# Nanobody mutants against a bacterial nuclease-like protein

The target was a bacterial Phage-Barnase-EndoU-ColicinE5/D-RelE like nuclease 2 domain-containing protein.

Target sequence: MITLFPCPYLQREVILTLEREQHITERHPDLLPQYKQYLAETLLKPLLMRRSRRANNALLFSRWFDEIRRGHYVVISVITDTVPNIHPWIITAHLSRRMSKGDIIWQRL

Starting nanobody (VHH), numbered sequentially along the chain: AVQLQASGGGFVQPGGSLRLSCAASGFTFSKKAMGWFRQAPGKEREFVSAIGRNSGSAYYADSVKGRFTISRDNSKNTVYLQMNSLRAEDTATYYCAAEGNGYYFDSNDLDLLYWGQGTQVTVSS

All structures and binding effects were predicted by computation rather than measured in experiments.

1. The first mutant combined Y104G and D106G in the nanobody's CDR3 loop, and its predicted affinity was far lower than that of the starting design. Tyr104 had rested against the target's Thr3, Phe5, Lys36, Gln37 and Ala40, while Asp106 had formed a hydrogen bond to target Thr3 and a salt bridge with Lys36. Glycine removed both side chains, and no reliable binding pose emerged. Lost contacts and a looser loop could each have contributed.

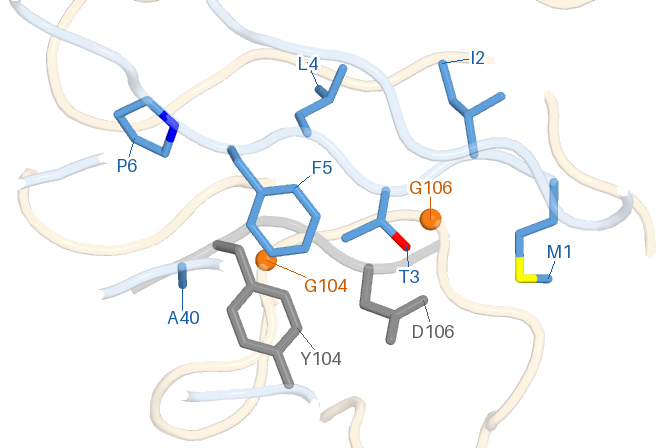
Y104G and D106G, with old side chains in gray, new residues in orange, and target residues including Thr3, Phe5 and Ala40 in blue. Throughout, dashed lines are the polar contacts of just the one model drawn; a bond that most other predictions lack is treated as absent in the text.

2. With N108F alone, the nanobody was predicted to bind much more weakly than the start. Asn108, in CDR3, had lain against the target's terminal Met1. Phenylalanine often packs well with methionine, yet this mutant could not be placed with confidence. The ring may have been too bulky or too nonpolar for the site.

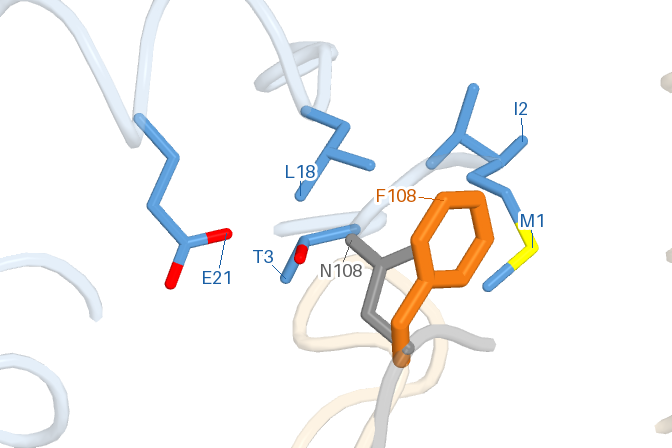
N108F laid onto the earlier design's pose, near target Met1, Leu18 and Glu21.

3. Pairing D106L with N108I sharply decreased predicted affinity. Leucine could supply neither the hydrogen bond to target Thr3 nor the charge that complemented Lys36, and isoleucine put a branched hydrocarbon where asparagine had met target Met1. The modelled complex was uncertain, and the effects of the two mutations could not be separated.

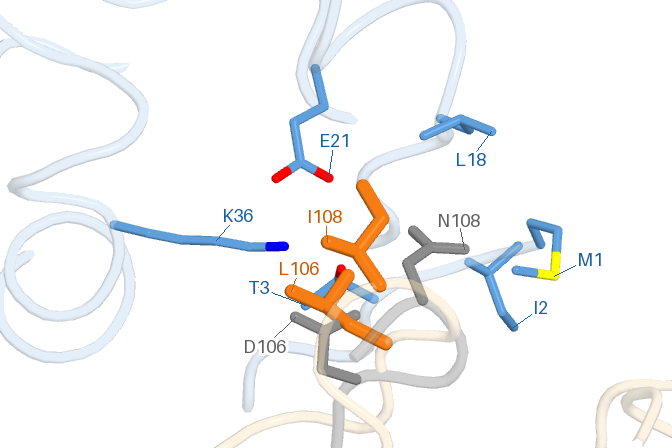
D106L and N108I superimposed on the earlier pose, with target Met1, Thr3, Glu21 and Lys36.

4. The N108D mutant was far inferior to the start by the score. Aspartate is close in size to the asparagine that had touched target Met1, so the added negative charge or the lost hydrogen-bond donor was a likelier cause than bulk. There was no dependable pose in which to check this.

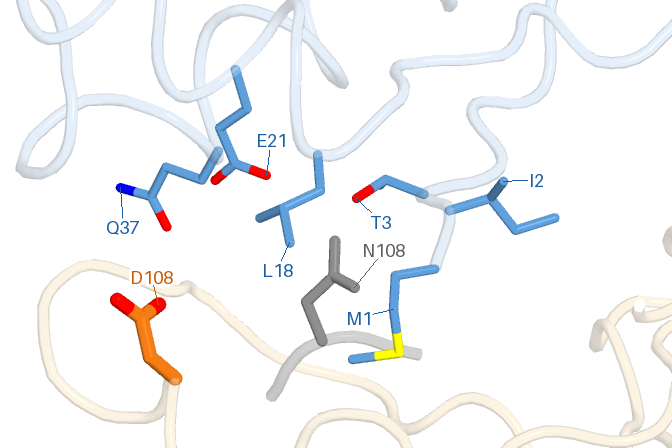
N108D overlaid on the earlier pose, beside target Met1, Thr3 and Glu21.

5. Predicted affinity was lower when S57A in CDR2 accompanied S107L in CDR3. Ser57 had only grazed target Glu13 and His87, whereas Ser107 had hydrogen-bonded to the backbone of target Ile2 through both its main chain and its side chain. Leucine lacks the hydroxyl needed for the second bond, a plausible cost, although the mutant's placement was uncertain and S57A may also have mattered.

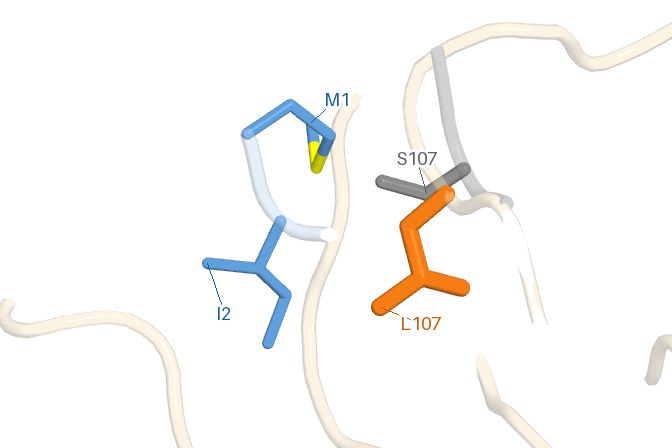
S107L with target Met1 and Ile2.

6. The CDR3 mutations F105W and D106E together brought a large decrease in predicted affinity. Phe105 had packed against target Leu4, a strand residue, and their backbones had shared a hydrogen bond. The mutations preserved an aromatic ring there and an acid for target Lys36, but enlarged both. No convincing complex resulted, suggesting that size mattered at one or both positions.

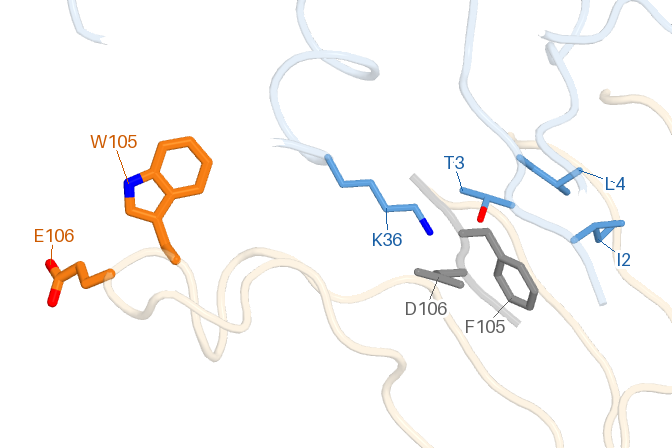
F105W and D106E placed on the earlier pose, with target Thr3, Leu4 and Lys36.

7. A mutant carrying Y104R and N108V was predicted to bind far more weakly. Arginine replaced a broadly packed ring with a flexible, positive side chain, which target Lys36 might have repelled. Valine meanwhile removed the amide beside target Met1. Without a trustworthy pose, either explanation remained possible.

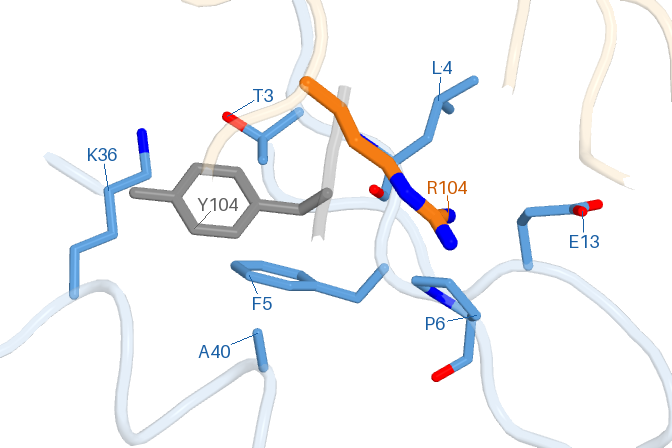
Y104R laid onto the earlier pose, among target Thr3, Phe5, Lys36 and Ala40.

8. Combining Y104W with F105T gave a mutant much inferior by the score. Tryptophan may have been too large for tyrosine's place between the target's strand (Thr3, Phe5) and helix (Lys36, Gln37, Ala40), while threonine offered target Leu4 less nonpolar surface. The binding geometry was unresolved, and the start remained the best design so far.

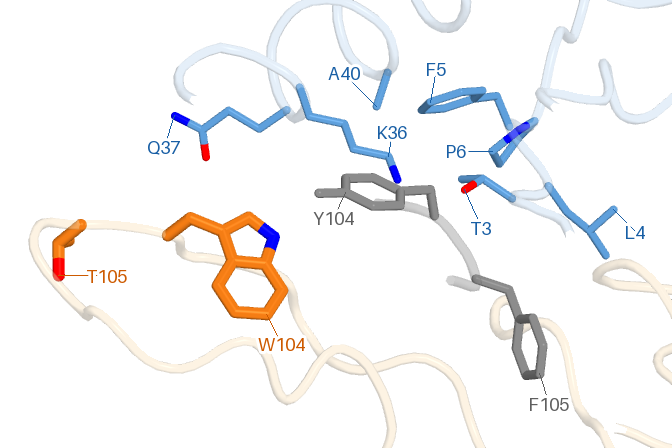
Y104W and F105T overlaid on the earlier pose, with target Leu4, Phe5, Gln37 and Ala40.

9. The single CDR3 mutation Y103G greatly increased predicted affinity. Tyr103 had made only marginal contact with target Pro6 and Ala40, and the same was true of glycine, so these contacts did not explain the gain. Glycine may have allowed a backbone conformation that seated the neighbouring loop residues more comfortably. This mutant became the best design so far, and Y103G was carried forward.

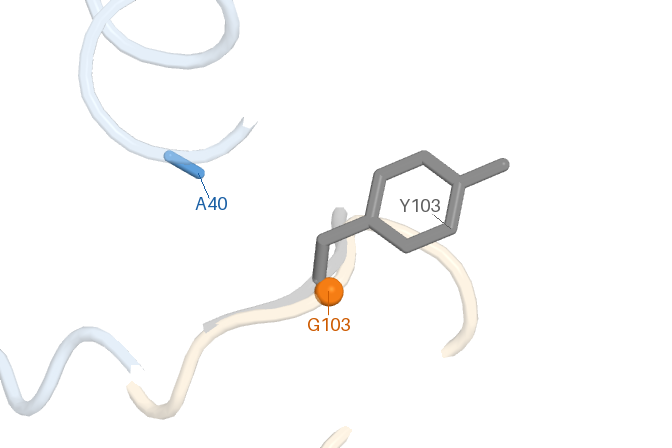
Y103G beside target Ala40.

10. Adding S107G and N108L left predicted affinity far lower than that of the Y103G design. In that design, Ser107 bonded to the backbone of target Ile2, and Asn108 both touched target Met1 and hydrogen-bonded to Glu21. Neither replacement could make a side-chain hydrogen bond, which may explain why no reliable pose was found.

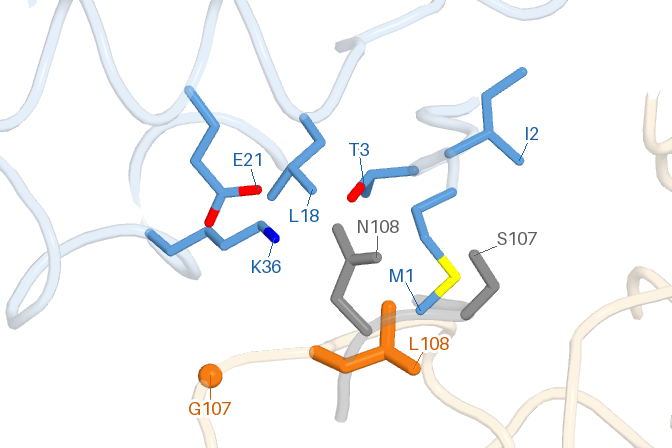
S107G and N108L superimposed on the earlier pose, near target Met1, Ile2 and Glu21.

11. With A33I in CDR1 and Y59F in CDR2, the nanobody was predicted to bind much more tightly. Ala33 had made no consistent contact, but isoleucine reached target Leu4, Pro6 and Glu13. Phe59 kept tyrosine's packing against target Ile2, Leu4, Ile15 and His87 and added Glu13. Elsewhere, the backbone of nanobody Gly102 gained a hydrogen bond to target Gln37, while Tyr104 lost its contact with target Lys36 and Asn108 its bond to target Glu21. Better coverage of the largely nonpolar strand surface probably helped, though neither mutation was tested alone. Both joined Y103G in the best design so far.

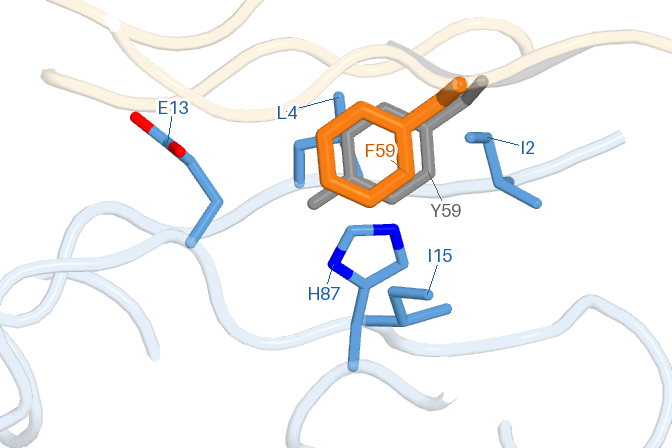
Y59F with target Ile2, Leu4, Glu13, Ile15 and His87.

12. The CDR2 mutation R53K decreased predicted affinity relative to that triple mutant. Like arginine, lysine lay against target Pro6 and made a backbone hydrogen bond to target Glu13. The unchanged contacts offered no explanation for the difference, and Arg53 was retained.

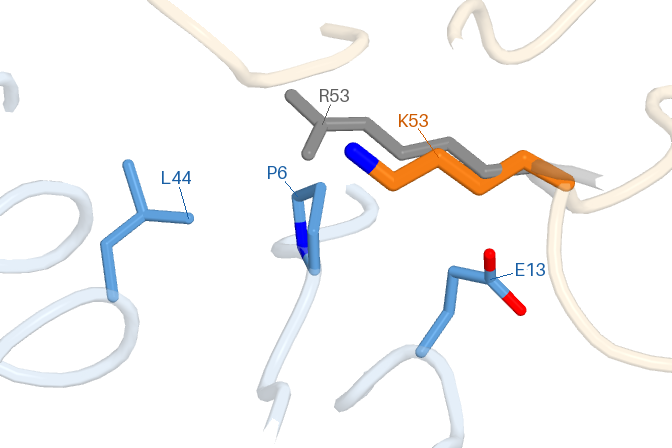
R53K near target Pro6, Glu13 and Leu44.

13. Introducing F59V and D106W produced a mutant far inferior by the score. Valine was probably too small to cover the patch around target Ile2, Leu4 and Ile15 as Phe59 had. Tryptophan put a large neutral ring where Asp106 had packed and hydrogen-bonded with target Thr3 and paired with Lys36. The new contacts could not be assigned with confidence.

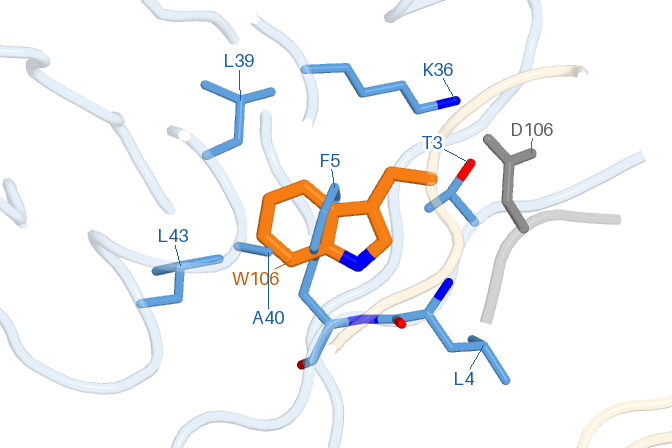
D106W placed on the earlier pose, with target Thr3, Phe5, Lys36 and Leu39.

14. Predicted affinity was much lower for I33V together with D106R. Valine shortened the side chain that had reached target Leu4, Pro6 and Glu13, and arginine reversed the charge facing target Lys36. Repulsion in place of a salt bridge was a reasonable explanation, but the pose was uncertain and the two effects were not isolated.

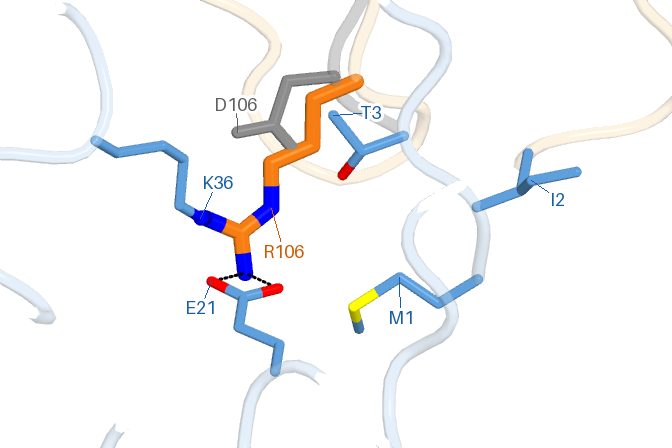
D106R with target Thr3, Glu21 and Lys36.

15. When N108D was made in the triple mutant, the nanobody was predicted to bind more weakly. Aspartate still touched target Met1, but its negative charge sat close to that of target Glu21. Nanobody Asp106 also lost its hydrogen bond and packing with target Thr3, although Ser107 gained packing against target Ile2. Repulsion from Glu21 may have shifted the loop, an inference that also fitted the larger decrease in mutant 4.

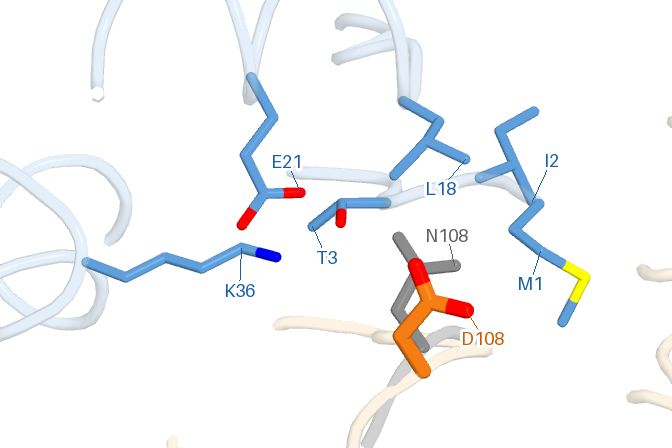
N108D alongside target Met1, Ile2, Thr3 and Glu21.

16. The combination of F105I and D106Q steeply decreased predicted affinity. Isoleucine replaced the ring on target Leu4 with a smaller, branched group. Glutamine could still form hydrogen bonds, but could not reproduce the salt bridge to target Lys36. Either change might have accounted for the lack of a well-defined complex.

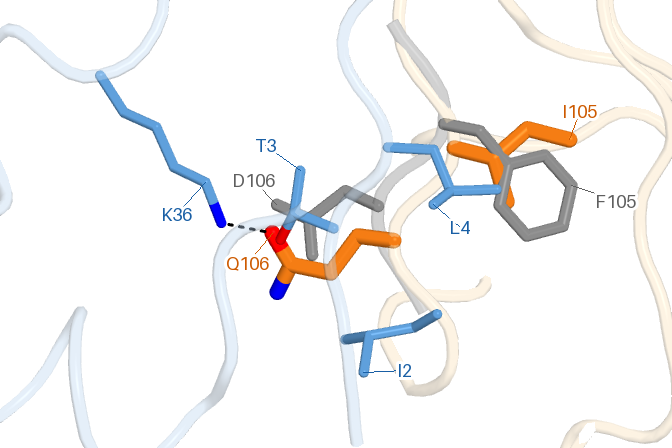
F105I and D106Q with target Ile2, Thr3, Leu4 and Lys36.

The best design overall was mutant 11, which carried A33I, Y59F and Y103G. It had a confidently modelled interface and a far higher predicted affinity than the start.

Final sequence: AVQLQASGGGFVQPGGSLRLSCAASGFTFSKKIMGWFRQAPGKEREFVSAIGRNSGSAFYADSVKGRFTISRDNSKNTVYLQMNSLRAEDTATYYCAAEGNGGYFDSNDLDLLYWGQGTQVTVSS

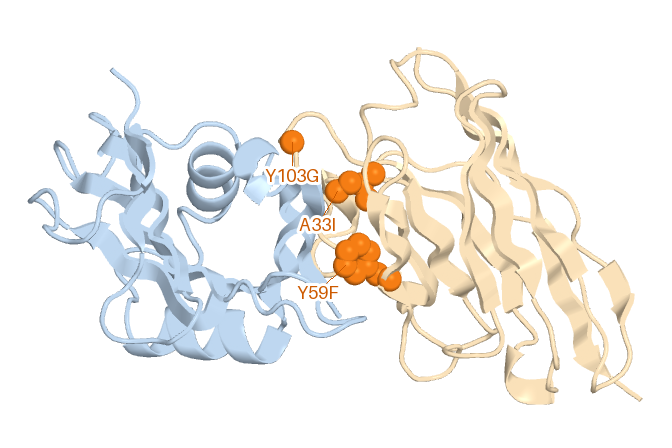
The whole final complex, with the target in pale blue, the nanobody in pale orange and side chains that differ from the start as orange spheres.

Against this target, the predictions favored a CDR3 that ran along the N-terminal strand, with backbone hydrogen bonds from Phe105 to target Leu4 and from Ser107 to target Ile2. The preferred loop had tyrosine at 104 to span the target's strand and helix, phenylalanine at 105, aspartate at 106 for target Thr3 and Lys36, a small hydroxyl side chain at 107, and a neutral amide at 108 near target Met1 and Glu21. Glycine was strongly preferred to tyrosine at 103, next to the backbone bond from Gly102 to target Gln37.

Outside CDR3, the predictions favored the nonpolar pair Ile33 and Phe59 over target Ile2, Leu4, Pro6 and Ile15. Framework Phe47 also met target Ile2, and arginine was preferred to lysine at 53, against target Pro6.

The predictions disfavored an acid or a bulky ring at nanobody position 108. Indeed, every mutant that altered positions 104 to 108 had lower predicted affinity, even with conservative replacements, although only 108 was tested by itself. They thus favored leaving that stretch intact and adjusting the residues around it.